# Fitting a nanobody to the strands and helix of a HicB protein

How does a binder grip a surface where several residues have no side chain? This site on a HicB family protein from Tannerella posed that problem. A glycine-rich strand offered mostly backbone, with aromatic rings on one hand and a helix of mixed polar and nonpolar residues on the other, while acidic groups dotted the surroundings.

The target sequence: MTQIEIILERSKDFWWAYSTNVEGINGGGETEEAARREVLQCIELQKELGNLSAHETYKPVFHYAAVELCAY

The starting nanobody: EVQLVESGGGVVQPGGSLRLSCAASGFTSSSNIMSWVRQAPGKGPEWVSSINLITGGTLYADSVKGRFTISRDNSKNTLYLQMNSLRPEDTALYYCAKEVLGEGSYEYSSQGTLVTVSS

Predicted structure:
Amino acid sequence: MTQIEIILERSKDFWWAYSTNVEGINGGGETEEAARREVLQCIELQKELGNLSAHETYKPVFHYAAVELCAY
Amino acid sequence: EVQLVESGGGVVQPGGSLRLSCAASGFTSSSNIMSWVRQAPGKGPEWVSSINLITGGTLYADSVKGRFTISRDNSKNTLYLQMNSLRPEDTALYYCAKEVLGEGSYEYSSQGTLVTVSS
């Protein structure tokens, strides 16, 4: 089991989700829920593309950013 | 290493349309997010729109939602921004950018393309 660390950040107009320890894992949405769904979808698509092992179990671990970021 | 070249800017009347292009070369596959960012004279950078190259998801700033459409042509490594119903406040230098998430930085083109909306 491999943990994927994901930061949830609220911007003015949207939410971002991005991994701090696995490249190419990110998502976004107009709501927190949408951003969570997109980053999880991103993980599954990266497995399909062969960039992550299809046989490995990945555990997403979510954290909130401490400060709302501007313009991202 | 990554090179981003914008084009398509110009002068247009309010209510008009423009299509911006961003040709990418040397693009790395580690970043999934391409964005349009604009900077009006005397102002700081403002995020406009993003596309997730893996999921196809798009996001827009509230100020442009419903008027601008971000898209990508996979065969040419080209990012587009279709801008409709342009307003004077859309006047800015427009950059395409590759997001370096977790690093807190952007890789921008050195050029940008100028859009001027005026009567």

All structures and binding outcomes here were computed predictions, not laboratory measurements. At each step, a script changed the best design so far. Every change was to the binder, whose residues are numbered sequentially rather than by an antibody scheme.

## CDR3 and the target's tail

The first step, Y106R, ranked better and was kept. In the binder's third binding loop, CDR3, the tyrosine had made no lasting contact with the target. The arginine lay against Y72, the target's C-terminal residue, and binder L101 gained a contact with target W16. Arginine's flat, positively charged tip often pairs well with aromatic rings, which may explain the fit.

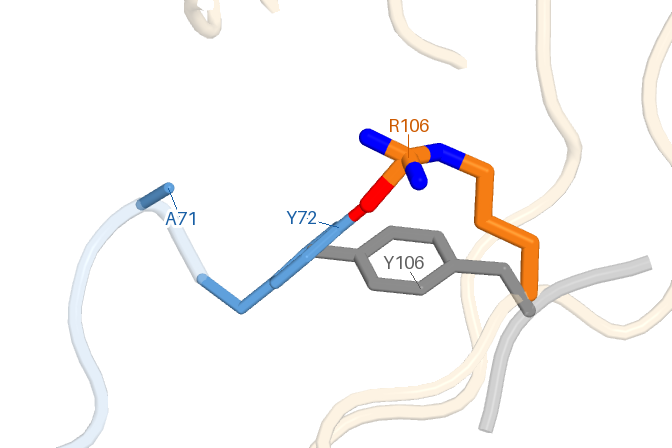
Y106R beside target A71 and Y72, with the old side chain in gray, the new one in orange and target residues in blue. Dashes in these pictures mark polar contacts in a single prediction; the text goes by what most predictions agree on, which may be fewer bonds.

## The glycine-rich strand and the helix

With S30A+S50D+L59I+G102S, the modelled interface deteriorated sharply, and the set was dropped. Binder S30, S50 and G102 had only grazed the target, whereas L59, just past CDR2, had rested on target F14, W16, G28 and G29. The variant could not be placed reliably. Reshaping that leucine or bringing an aspartate to an acidic site could have hurt, but no single change could be blamed.

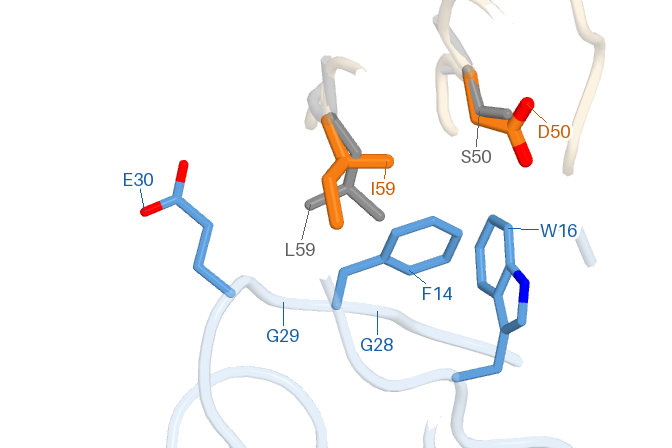
L59I and S50D laid onto the earlier design's pose, near target F14, W16 and G28 to E30.

I33Y, in CDR1, was a predicted loss, so isoleucine stayed. It had touched target W16 and N26. The tyrosine kept both contacts, reached target G27, and formed hydrogen bonds to target E38 and the G28 backbone. These extra contacts did not explain the result, although burying a hydroxyl means stripping away its water, a cost that new bonds do not always repay.

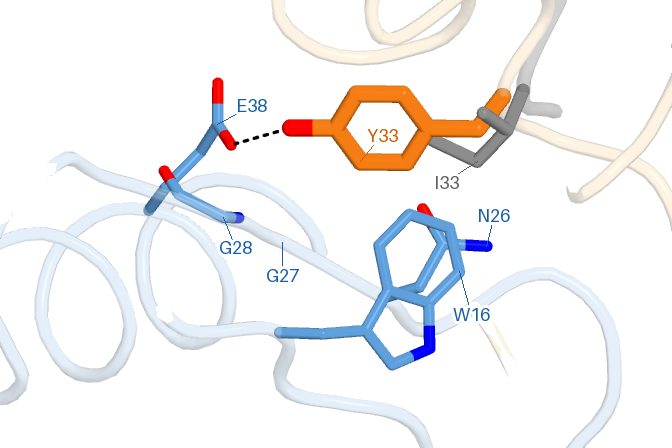
I33Y among target W16, N26, G27, G28 and E38.

I54L was expected to enhance affinity and joined Y106R in the best design so far. Both isomers sat against C42, L45 and Q46 of the target helix. Around them, binder N32 gained contact with target N26, binder N52 bonded to target E38, and binder E99 bonded to target Y72, while binder T55 lost touch with target C42. Leucine branches farther from the backbone than isoleucine, which perhaps let CDR2 settle more comfortably on the same patch.

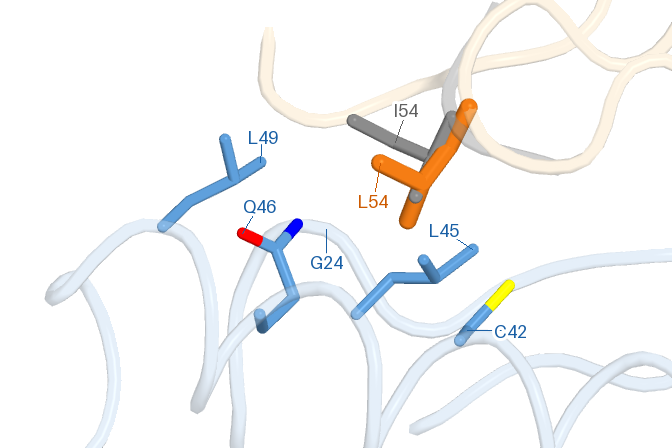
I54L with target C42, L45, Q46 and L49.

N52R ranked far worse and was discarded. The binder's asparagine had bridged strand and helix, hydrogen bonding to the backbone of target N26 and to target E38. Arginine might seem a natural partner for that glutamate, but no dependable binding arrangement emerged. It was probably too long for a space that suited a short amide.

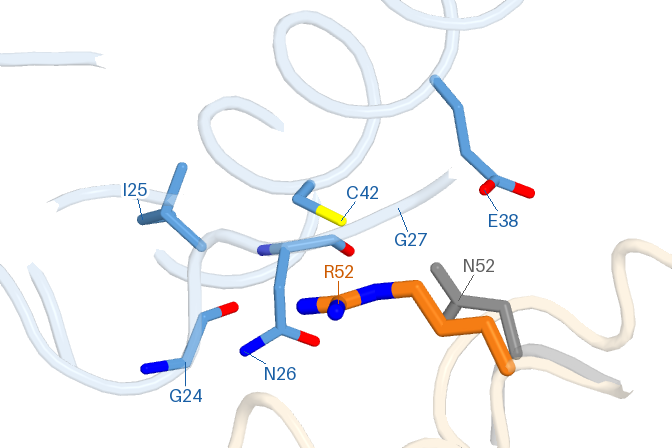
N52R laid onto the earlier design's pose, near target N26, G27, E38 and C42.

L59S was inferior by the score, and leucine was retained. It had covered target W16, G28 and G29, whereas serine touched target F14 and E30. Other contacts shifted too: the backbone of binder Y60 gained a hydrogen bond to target E30, while binder R106 lost one to target Y72. A small polar residue was probably a poorer cover for the flat surface formed by glycines and a neighboring ring.

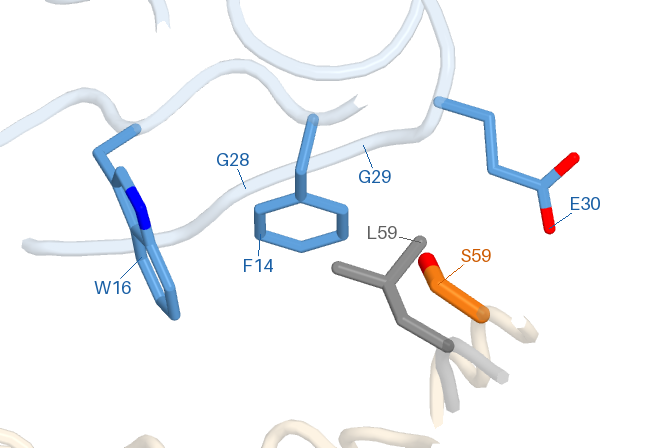
L59S beside target F14, W16 and G28 to E30.

## CDR1 and the neighboring loops

T28I left the ranking essentially unchanged and was not adopted. Neither threonine nor isoleucine at this early CDR1 position held a contact with the target, so the added nonpolar surface apparently had nothing to meet.

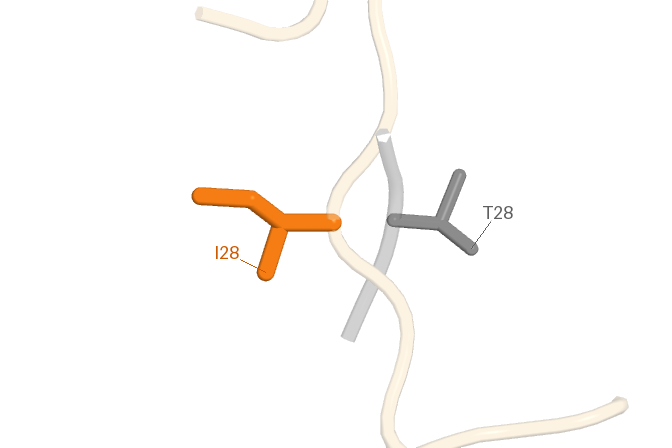
T28I, with no target residue close enough to be drawn.

S30A+I33Y+T55I+L59H brought a large predicted loss and was set aside. Binder position 30 remained marginal, and Y33 again bonded to target E38 and the G28 backbone. Isoleucine at 55 lay along the target helix but could not make threonine's hydrogen bond to E38. Histidine at 59 traded leucine's coverage of target W16, G28 and G29 for contact with F14 and a bond to E38. I33Y had already ranked worse alone, but its share of this larger loss could not be separated out.

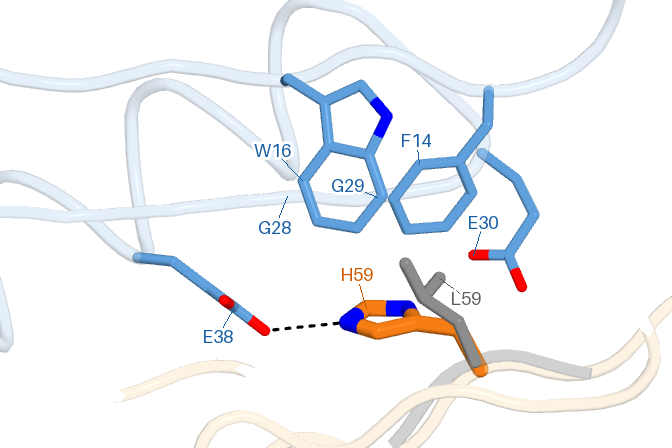
L59H with target F14, W16, G28 to E30 and E38.

N32Y+N52R+T55S+L101P was far inferior by the score and went no further. All four original residues had been engaged: N32 with target G24 and N26, N52 with N26 and E38, T55 with E38 and Q41, and L101 with the target's W16 and Y18 rings. The variant had no trustworthy placement. N52R alone had done the same, so this step said little about the other changes.

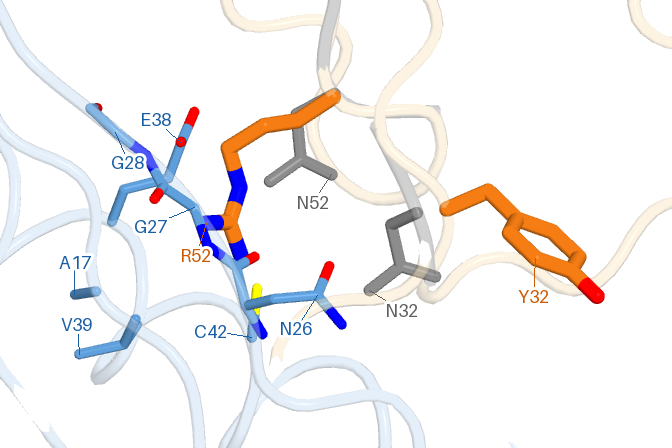
N52R and N32Y laid onto the earlier design's pose, near target N26, G27, G28, E38 and C42.

V100N made no appreciable difference to the ranking, and valine stayed. Neither side chain at this CDR3 position engaged the target steadily. Binder E99 picked up target W16, while binder V37 and W47 slipped off target Y72 and binder N32 lost some packing on target N26, with no evident net effect.

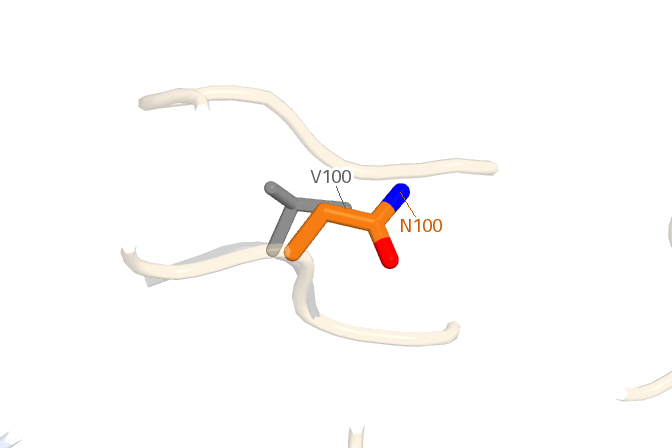
V100N, with no target residue near enough to appear.

I33T was expected to reduce affinity and was not kept. Threonine preserved the contact with target W16 and added a hydrogen bond to target N26, but neighboring binder N32 lost its own hydrogen bonds to that residue. Both a larger and a smaller hydroxyl-bearing side chain had now ranked below isoleucine, suggesting that this position suited a medium-sized nonpolar group.

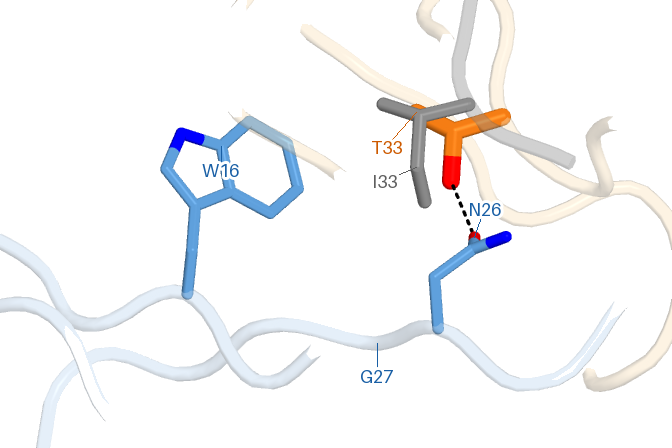
I33T next to target W16, N26 and G27.

S30T+S31D+S50R+T55S ranked far worse and was rejected. On the binder, T30 bonded to target E23, R50 lay on target W16 and formed a salt bridge with E38, and S55 kept the bond to E38. Against that, S55 no longer reached target Q41, D31 lost serine's faint contact with target N26, and binder N32 gave up part of its hold on N26. These contacts did not clearly account for so large a loss, and a new salt bridge was evidently no guarantee of a gain.

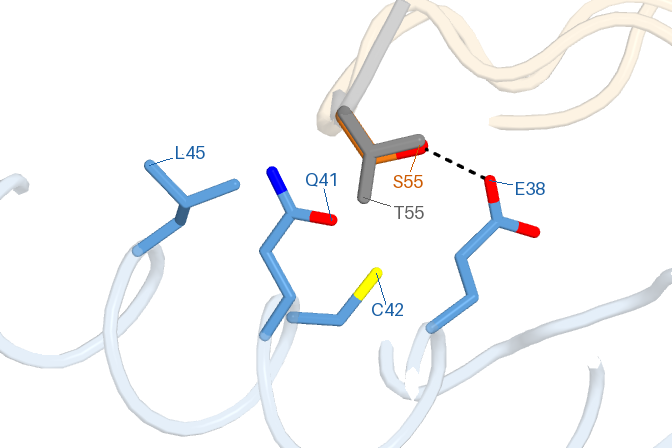
T55S against target E38, Q41, C42 and L45.

With N32Y+V100N+G102Y+G104Y, the modelled interface improved, and all four changes were carried forward. Binder Y32 still touched target G24 but gave up asparagine's hydrogen bonds to G24 and N26, and position 100 remained out of contact. The two CDR3 glycines had only brushed the target. In their place, Y102 spread across the target loop from T20 to E23, and Y104 lay against target Y18 and E9, hydrogen bonding to the glutamate. Binder D62 also gained contact with target D13. The CDR3 rings were a plausible source of the gain, though neither was tested alone.

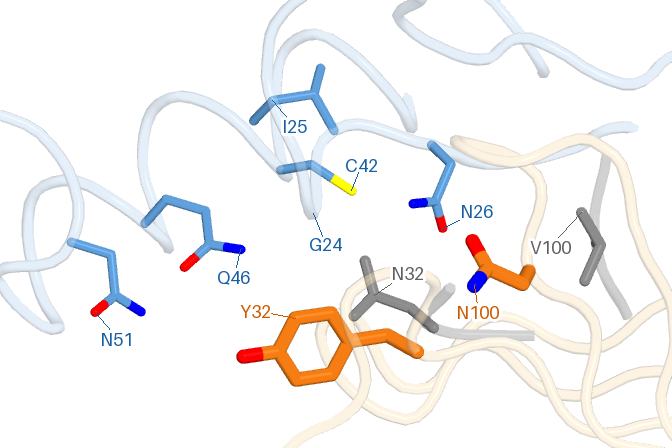
N32Y and V100N, shown with target G24, I25, N26, C42, Q46 and N51.

## The center and rim of the site

S30Y+S50I+N52Y+T55N produced a steep predicted loss and was abandoned. Binder S30 had touched target E23 and shared a backbone hydrogen bond with G24, S50 had skimmed target W16, and N52 and T55 had both bonded to target E38. The variant's position on the target was too uncertain to interpret. Crowding at 52 would be consistent with the arginine result, but any of the changes could have contributed.

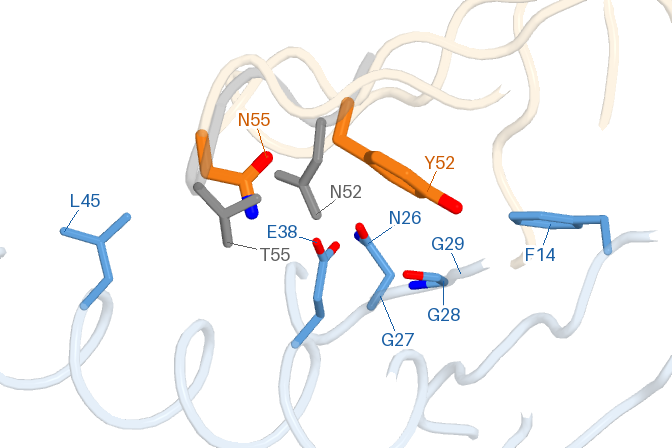
N52Y and T55N near target F14, N26 to G29, E38 and L45.

R106M was expected to reduce affinity greatly, so arginine remained. It had both pressed against and hydrogen bonded to target Y72, whereas methionine found no steady partner. Binder Y104 also lost target E9, and binder L101 lost target N26. Methionine is long and flexible but lacks arginine's charged tip. Since tyrosine had also failed to engage from here, that tip may have helped hold CDR3 against the target.

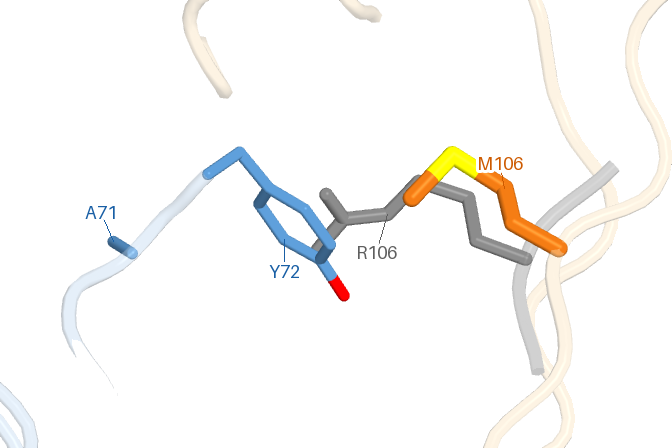
R106M beside target A71 and Y72.

Y32N, a return to the starting residue, ranked about the same, and tyrosine was left in place. The ring's contact with target G24 gave way to a hydrogen bond with target N26, apparently an even trade. With V100N also neutral on its own, this pointed to G102Y, G104Y or both as the likely source of the earlier four-change gain.

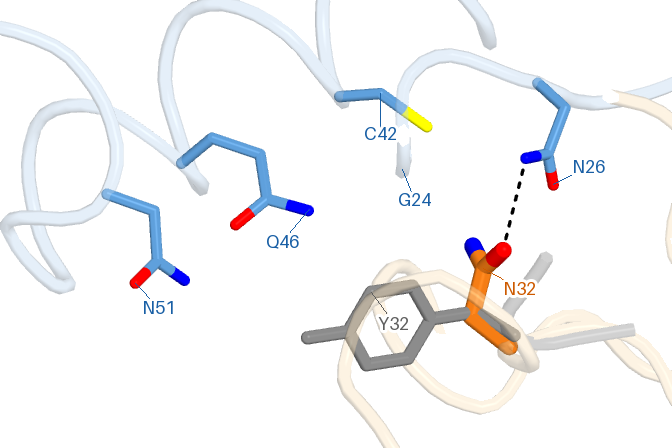
Y32N with target G24, N26, C42, Q46 and N51.

## The whole interface

The best design overall carried N32Y+I54L+V100N+G102Y+G104Y+Y106R. It ranked far better than the start, although its interface was predicted with only moderate confidence.

Its sequence: EVQLVESGGGVVQPGGSLRLSCAASGFTSSSYIMSWVRQAPGKGPEWVSSINLLTGGTLYADSVKGRFTISRDNSKNTLYLQMNSLRPEDTALYYCAKENLYEYSREYSSQGTLVTVSS

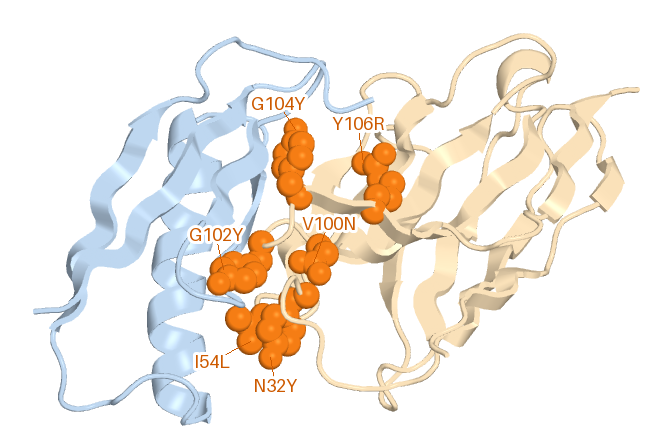
The final complex, with the target in pale blue, the binder in pale orange and side chains that differ from the start as orange spheres.

The predictions favored medium-sized nonpolar side chains across the middle of this site: binder I33 on target W16 and N26, binder L54 on the helix, and binder L59 over target F14, G28 and G29. Binder L101 also covered target W16 and Y18, though it was never changed alone. Among these sat two compact polar residues, binder N52 and T55, both bonded to target E38, with the firmer evidence for asparagine at 52. In CDR3, the predictions favored arginine at 106 against target Y72 and, as a pair, tyrosines at 102 and 104 reaching the target's T20 to E23 loop, E9 and Y18.

Binder positions 28, 32 and 100 tolerated the alternatives tested singly. The changes to avoid, by these predictions, were arginine and possibly other bulky residues at 52, tyrosine or threonine at 33, serine at 59, and loss of the arginine at 106. Adding polar side chains to the center ranked worse even when they formed new bonds, so the favored approach was to preserve the close fit there and extend contact at the rim.